Target, subunit B domain of a bacterial class III extradiol ring-cleavage dioxygenase: MPGPPLTPLSRVWQFGEALRKACDEEAEKIAIVGTGGISHWPATPDSGKINEAWDRSFLDQLMQQDKDKLLSYIDEEVYAQAGQGGFEIRTLIAAAAAAKGKGDLQFYTAELPIFAVGCTVARFDISV

Starting minibinder, 65 residues: GRRINIVIDTDLPVKDEESREYAIELARRYFGEDGDPDLYIFIDPDDLRTIDARDLLREAKRRRR

Modelled complex:
Amino acid sequence: MPGPPLTPLSRVWQFGEALRKACDEEAEKIAIVGTGGISHWPATPDSGKINEAWDRSFLDQLMQQDKDKLLSYIDEEVYAQAGQGGFEIRTLIAAAAAAKGKGDLQFYTAELPIFAVGCTVARFDISV
Amino acid sequence: GRRINIVIDTDLPVKDEESREYAIELARRYFGEDGDPDLYIFIDPDDLRTIDARDLLREAKRRRR
Repeated sequence: MPGPPLTPLSRVWQFGEALRKACDEEAEKIAIVGTGGISHWPATPDSGKINEAWDRSFLDQLMQQDKDKLLSYIDEEVYAQAGQGGFEIRTLIAAAAAAKGKGDLQFYTAELPIFAVGCTVARFDISV
Repeated sequence: GRRINIVIDTDLPVKDEESREYAIELARRYFGEDGDPDLYIFIDPDDLRTIDARDLLREAKRRRR
């Protein structure tokens, strides 16, 4: 879970781009994995809550590589709609920035009980 | 060969081996026919504040060796 101060989303994107550049210099086949949840409310009475509609809207923007929308999230709104756990979308945005290509959502469910957060599997086109 | 870029939405601390193995196993289930990566780089929320991208790559390589 991200701690304060929160990294600006524009710097998150720059991190992803820098990571891709570093990885492109390597001979190895590299998988980049974002590890944060989408909406969740850890360590509060709302623990277990998931905002599926918000998650799916975010995932659509992420799959489309919609940088303008991804960087337009306002921390106060993310907190209200997706909880403090929602700030972890930063890891997913960085992964998408590193991938450069569009994503293909393989699986999303809000019903799996692991750590009270939605489970998502997606794959991005990295040929660009 | 294709590179695999996976987005996993599990609120697991990727610093422990079990969580990393789960993420890798999930990737193989969904993307195994593309061949396994040589290296997995996990982006942790704390990494975005405290480490630059090249340091993250260097750390990942140390873990694989």

The site includes two target strands, Ile30 to Gly34 and Cys119 to Phe124, and the helices carrying Phe15 and Thr91. The binder pairs its second strand with the first of these and rests its last helix against target Phe15, Leu19 and Ala22. All structures and binding effects here are predicted, and none is measured. Below, a replaced residue is always the binder's, and the residues it touches are the target's.

## Mutant 1: L12W, D38W, R54Y, K61N

Leu12 grazes Phe115, Asp38 hydrogen-bonds to the Lys29 backbone, and Arg54 and Lys61 form salt bridges with Glu25 and Glu26. Predicted affinity falls sharply. No reliable pose emerges, so the new contacts are unknown. Removing both positive partners of the acidic patch while adding bulky rings may be too much at once.

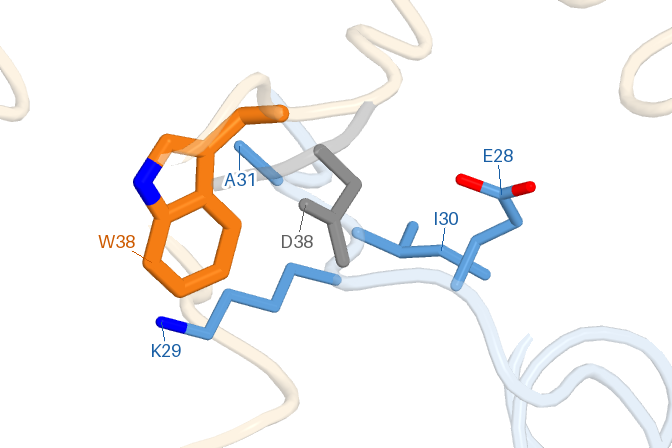
D38W near target Glu28 and Lys29, with the old side chain gray, the new one orange and target residues blue. In every panel, a dashed line is a polar contact in that particular model; the text counts only contacts that most of the models share.

## Mutant 2: Y30L, P37D, I41Y, D44S

Tyr30 lies against Gln106 and Val121, Pro37 against Ala31, and Ile41 against Leu19 and Ile30, while Asp44 is marginal. This mutant is expected to be a weaker binder. Tyr41 keeps the strand pairing but loses Ile30, so its ring may fit this hydrophobic spot poorly, though the other replacements could also contribute.

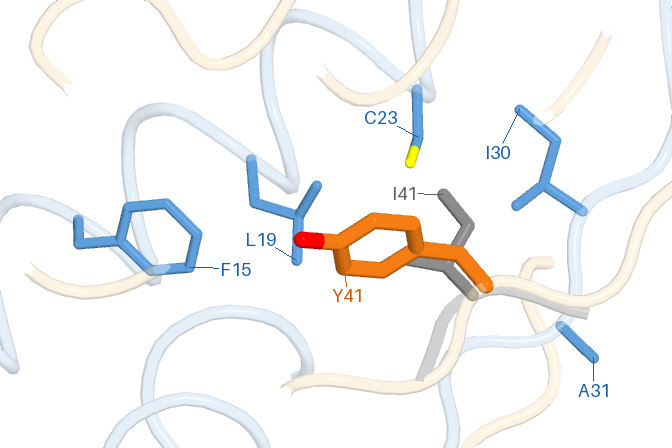
I41Y among target Leu19, Cys23 and Ile30.

## Mutant 3: L57R

Leu57, in the last helix, touches Ala22 and Glu26. With arginine there, the design is predicted to bind more weakly. Arg57 bridges to Glu26, but binder Arg54 loses both Ala22 and its salt bridge with Glu25. The new charge pair apparently comes at the expense of an existing one.

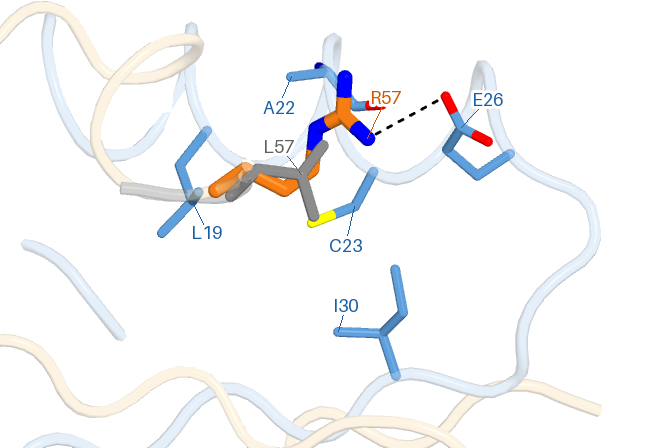
L57R beside target Ala22 and Glu26.

## Mutant 4: L39F

Leu39, in the second strand, touches Ile30 and makes backbone bonds with Lys29 and Ala31. Predicted affinity rises, and this becomes the running best. Phe39 keeps those contacts and also reaches Glu28, probably because the broad ring covers more surface. Binder Arg3 and Ile4 gain contacts nearby too.

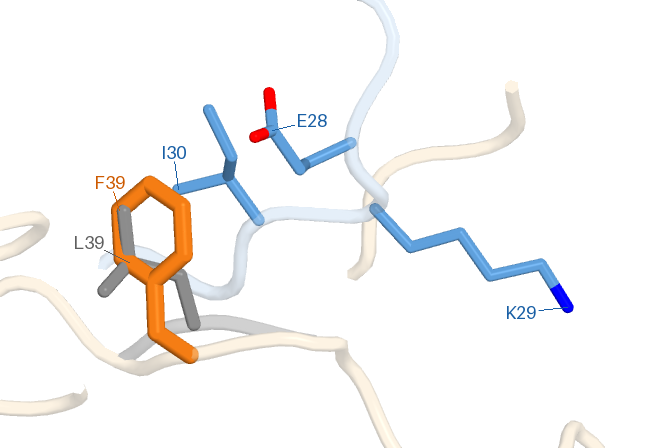
L39F next to target Glu28, Lys29 and Ile30.

## Mutant 5: D9V

Asp9, in the first strand, hydrogen-bonds with Ile38 and Thr120. The mutant is predicted to bind more tightly, so D9V joins L39F. Val9 has different partners, resting on Val33 and pairing its backbone with Gly34. Valine favors strands and spares the cost of burying a charge, which may explain the gain.

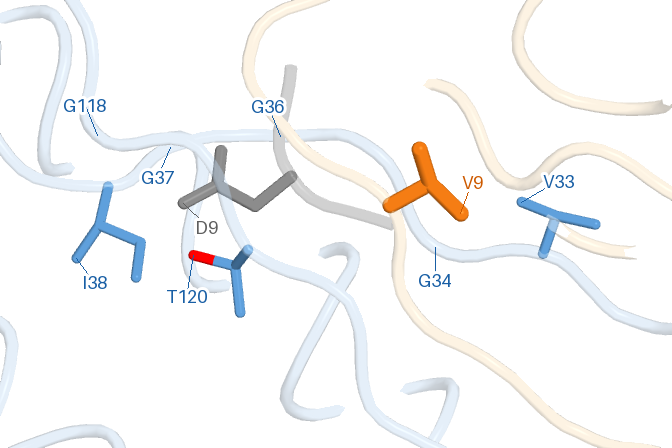
D9V with target Val33, Gly34, Ile38 and Thr120.

## Mutant 6: I4L, I6A, I8V

Ile4 touches Cys23 and Asp24, Ile6 nestles among Ile32, Ala95, Ala99 and Phe124, and Ile8 meets Leu92 and Ala122. Against the running best, predicted affinity falls. Leu4 gains neighbors, but Ala6 and Val8 make only faint contact and lose their backbone bonds to Phe124 and Ala122. This combination seems to unseat the strand, with no single replacement clearly responsible.

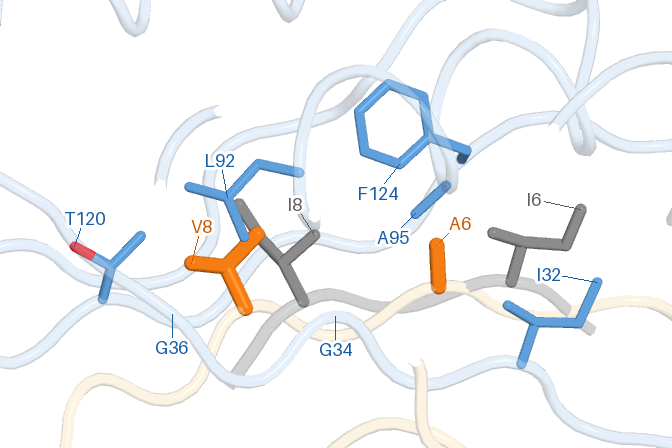
I8V and I6A near target Ile32, Leu92 and Phe124.

## Mutant 7: I6E, I8F, T10L, V14A

Ile6 and Ile8 sit among hydrophobic residues, Thr10 hydrogen-bonds to Gly118 and Thr120, and Val14 touches Thr35. A weaker binder is expected. Glu6 and Phe8 now meet Arg123, and Leu10 lies on Val33 and Val121. All three lose their backbone pairing along the Thr120 to Phe124 stretch, suggesting that the original arrangement cannot accommodate this mix of charge and bulk.

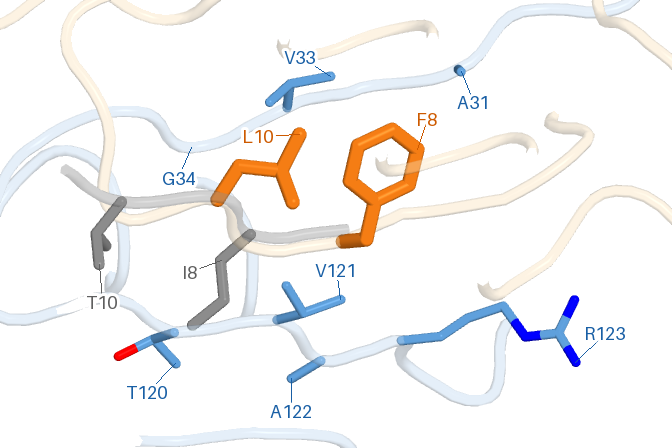
I8F and T10L near target Val33, Val121 and Arg123.

## Mutant 8: V7A, F31W, L57G, K61L

Val7 touches Val33 and Arg123, Phe31 touches Ala31, Leu57 covers Ala22, Cys23 and Glu26, and Lys61 bridges to Glu26 and Glu28. The mutant is predicted to bind more weakly. Ala7 keeps its backbone bonds and Trp31 meets Arg123, but Gly57 hardly reaches the target and Leu61 cannot form salt bridges. A looser last helix is a plausible cause, especially as glycine destabilizes helices.

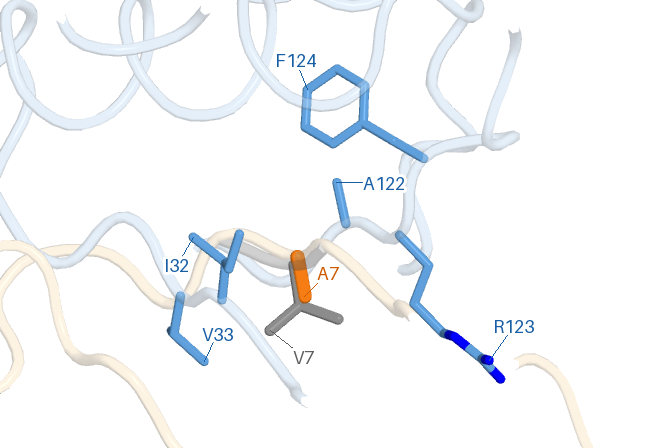
V7A near target Ile32, Val33 and Arg123.

## Mutant 9: I8V, A27L, D47A

Ile8 contacts Gly34, Leu92, Thr120 and Ala122, Ala27 has no steady partner, and Asp47 only brushes Phe15. Predicted affinity rises, and all three replacements carry forward. Val8 now stays paired with Ala122 and touches Leu92 and Phe124, so valine is acceptable here despite mutant 6. Leu27 reaches Val33, adding hydrophobic contact that may help, while Ala47 remains peripheral.

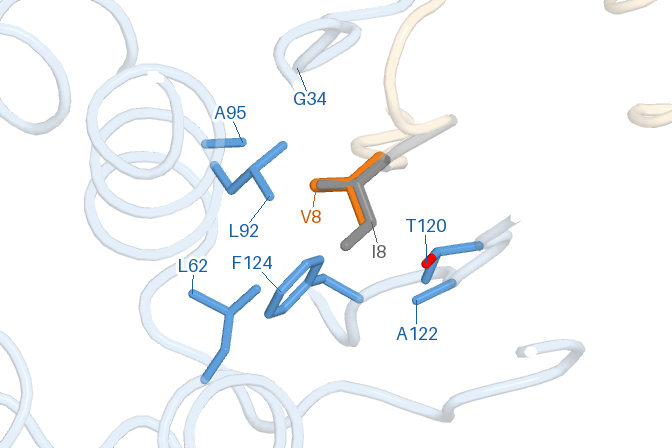
I8V among target Leu92, Ala122 and Phe124.

## Mutant 10: R2F

Arg2 bonds to the Phe124 backbone and bridges to Asp125, although it sits near the like-charged Arg123. This design is expected to be a weaker binder. Phe2 makes only glancing contacts, and neighboring binder Arg3 loses bonds to Asp24, Glu26 and Glu28. The ring seems a poor substitute for polar anchoring of the N-terminus.

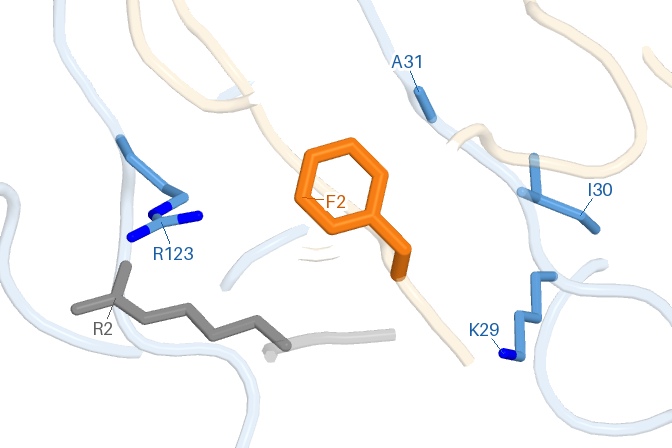
R2F near target Lys29, Ile30 and Arg123, with the old binder laid onto the new pose.

## Mutant 11: L27F, P37G, D38N, K61N

Leu27 touches Val33, Pro37 touches Ile30 and Ala31, Asp38 bonds to Lys29, and Lys61 bridges to Glu26 and Glu28. The mutant is predicted to bind far more weakly. Phe27 and Gly37 make little contact, Asn38 loses the hydrogen bonds, and Asn61 has no lasting partner. Several supports disappear together, and glycine may also slacken the loop entering the second strand.

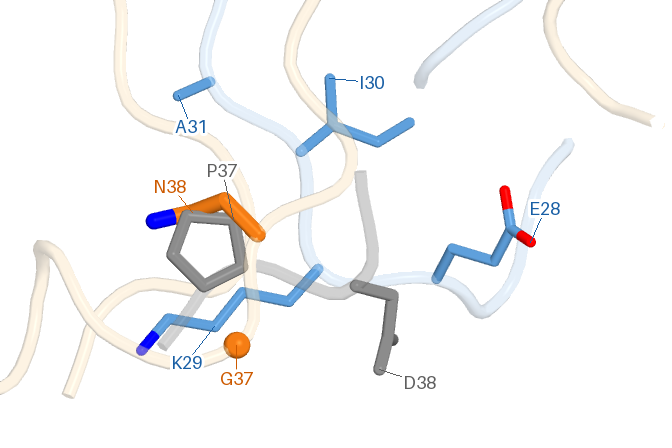
D38N and P37G beside target Lys29, Ile30 and Ala31.

## Mutant 12: R3Q, D11E, F31Y, D36P

Arg3 bonds to the backbones of Cys23, Asp24, Glu26 and Glu28, and Asp11 pairs with Thr35 and Gly36 near Glu88. Phe31 rests on Arg123, and Asp36 skims Lys29. Predicted affinity falls steeply. Gln3 loses the whole network, while Glu11 gives up its backbone pairing and remains near Glu88. Arginine probably suits position 3 because it can donate hydrogen bonds to several carbonyls at the end of the target helix.

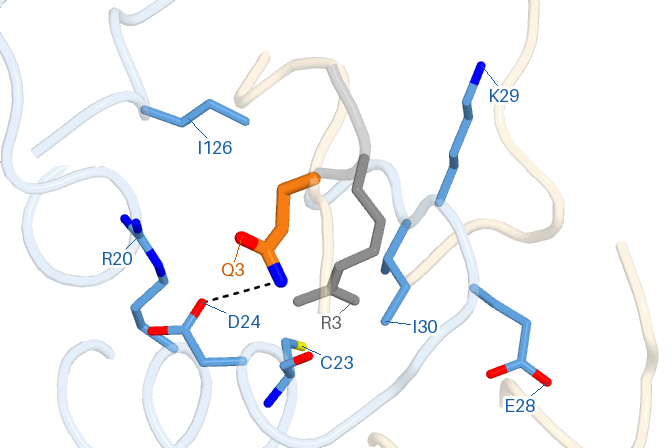
R3Q near target Cys23, Asp24, Glu28 and Ile30.

## Mutant 13: D38R, D44Q, P45Y

Asp38 contacts Glu28 and Lys29, Asp44 hardly touches the target, and Pro45 lies on Glu88 and Thr91. Predicted affinity is about unchanged, and the running best stays. Arg38 retains backbone pairing with Lys29, and Tyr45 spreads over Pro2, Phe87, Glu88 and Arg90. Binder Arg3 and Lys61 lose bonds to Glu28, so gains and losses may cancel.

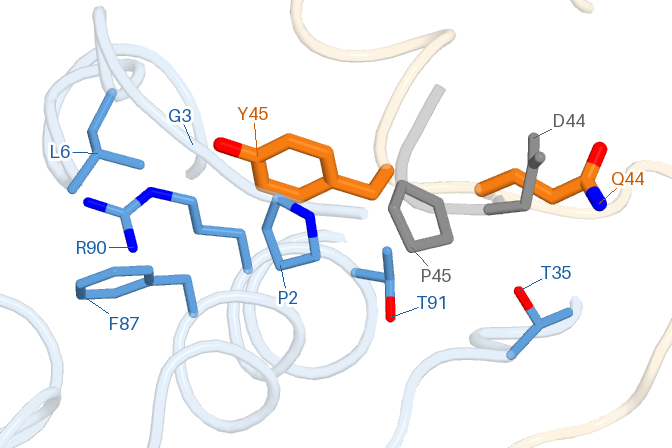
P45Y and D44Q near target Pro2, Phe87, Arg90 and Thr91.

## Mutant 14: R3M, F39L, A53V, L56F

Arg3 holds its backbone network, Phe39 covers Glu28 and Ile30, and Ala53 and Leu56 both touch Phe15. A much weaker binder is expected. Val53 and Phe56 keep their partners, but Met3 cannot make arginine's side-chain bonds and Leu39 loses Glu28. This reverses the favorable L39F and again removes Arg3, and both probably matter.

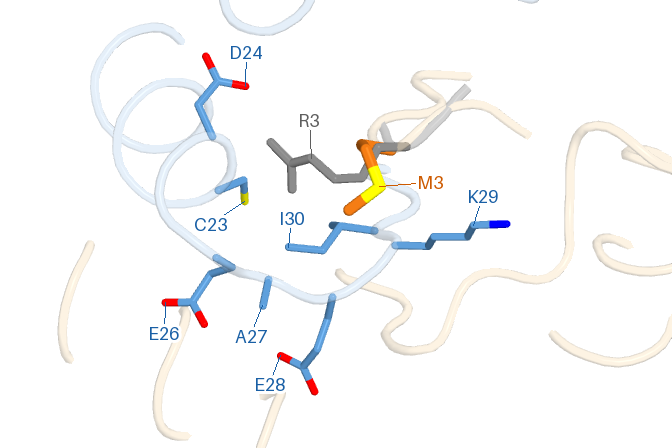
R3M beside target Cys23, Asp24, Glu28 and Lys29.

## Mutant 15: I6A, V7A, D11G, I51L

Ile6 sits among Ile32, Ala99 and Phe124, Val7 touches Val33 and Arg123, Asp11 lies near Glu88, and Ile51 grazes Phe15. This mutant is predicted to bind more tightly and becomes the running best. Ala6, Ala7 and Gly11 all keep their backbone pairing, and Leu51 reaches Thr7, Arg11 and Phe15. That added contact and the removal of a negative charge near Glu88 may both help. Both alanines appeared in earlier, less favorable mutants, so their context evidently matters.

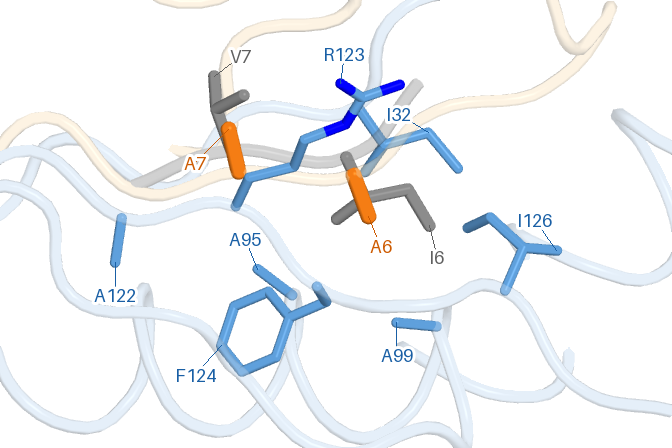
I6A and V7A near target Ile32, Ala99, Arg123 and Phe124.

## Mutant 16: A6E, T10L, Y30R, I41V

Ala6 touches Ala99 and Phe124, Thr10 bonds to Gly118 and Thr120, Tyr30 covers Gln106, Phe107 and Val121, and Ile41 meets Leu19 and Ile30. Predicted affinity drops a long way. Val41 preserves its contacts, but Arg30 makes almost none. As in mutant 7, Glu6 and Leu10 pair with Ile32 and Gly34 instead of Phe124 and Thr120. Glutamate likely suits the hydrophobic spot poorly, and leucine lacks threonine's hydroxyl, though neither is tested alone.

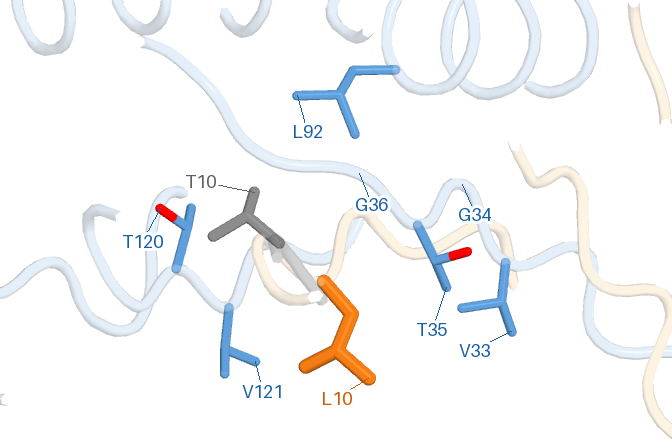
T10L near target Val33, Gly34 and Thr120.

## Mutant 17: D34S

Asp34, in a loop, forms a salt bridge with Arg123. With serine, the design is predicted to bind more weakly. Ser34 merely brushes Lys29, and binder Gly11 loses its bond to Gly36. The lost charge pair is the simplest explanation.

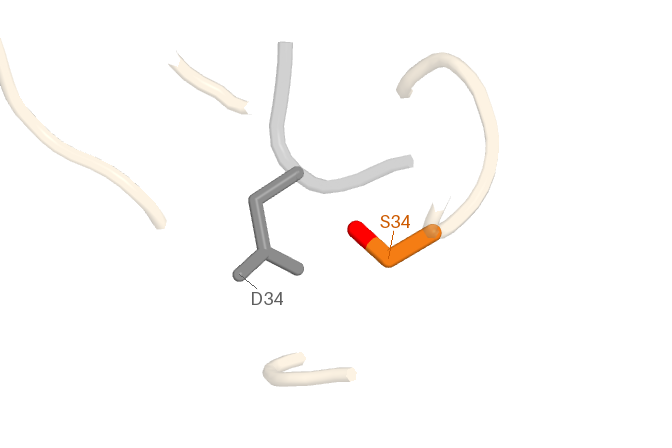
D34S, with the old binder laid onto the new pose and no target residue close enough to draw.

## What the predictions favor

The best design overall is mutant 15, which is expected to bind far more tightly than the start. It carries I6A, V7A, I8V, D9V, D11G, A27L, L39F, D47A and I51L.

Final sequence: GRRINAAVVTGLPVKDEESREYAIELLRRYFGEDGDPDFYIFIDPDALRTLDARDLLREAKRRRR

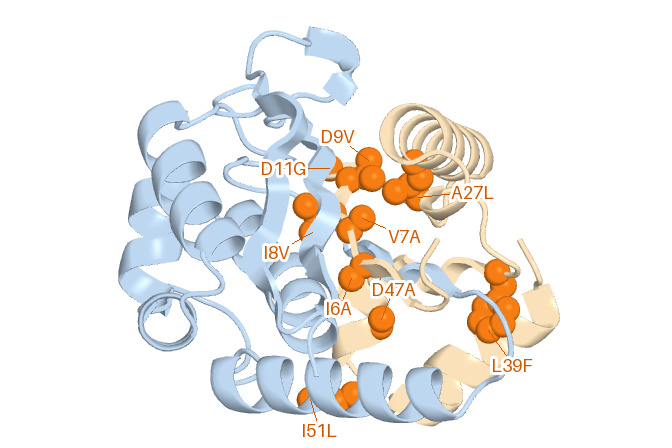
The final complex, with the target pale blue, the binder pale orange and side chains that differ from the start as orange spheres.

The predictions favor extensive backbone pairing. The binder's first strand bonds with both target strands, while its positions 39, 41 and 43 pair with target Lys29 to Thr35. Compact nonpolar side chains suit binder positions 6 to 9, followed by threonine at 10 and an uncharged residue at 11. The second strand favors phenylalanine at 39 and retains aliphatic residues at 41 and 43. Binder Leu27 and Tyr30 cover target Val33 and Val121, while binder Leu48, Leu51, Ala53 and Leu56 surround target Phe15.

Around this core, the models favor keeping binder Arg2 and Arg3 as hydrogen-bond donors, Asp34 opposite target Arg123, and Arg54 and Lys61 against the target's glutamates. They argue against acids at binder positions 6 and 9, leucine at 10, arginine at 57, and stripping away these polar anchors. The preferences at 2, 9, 34, 39 and 57 rest on single replacements, and the rest are less certain.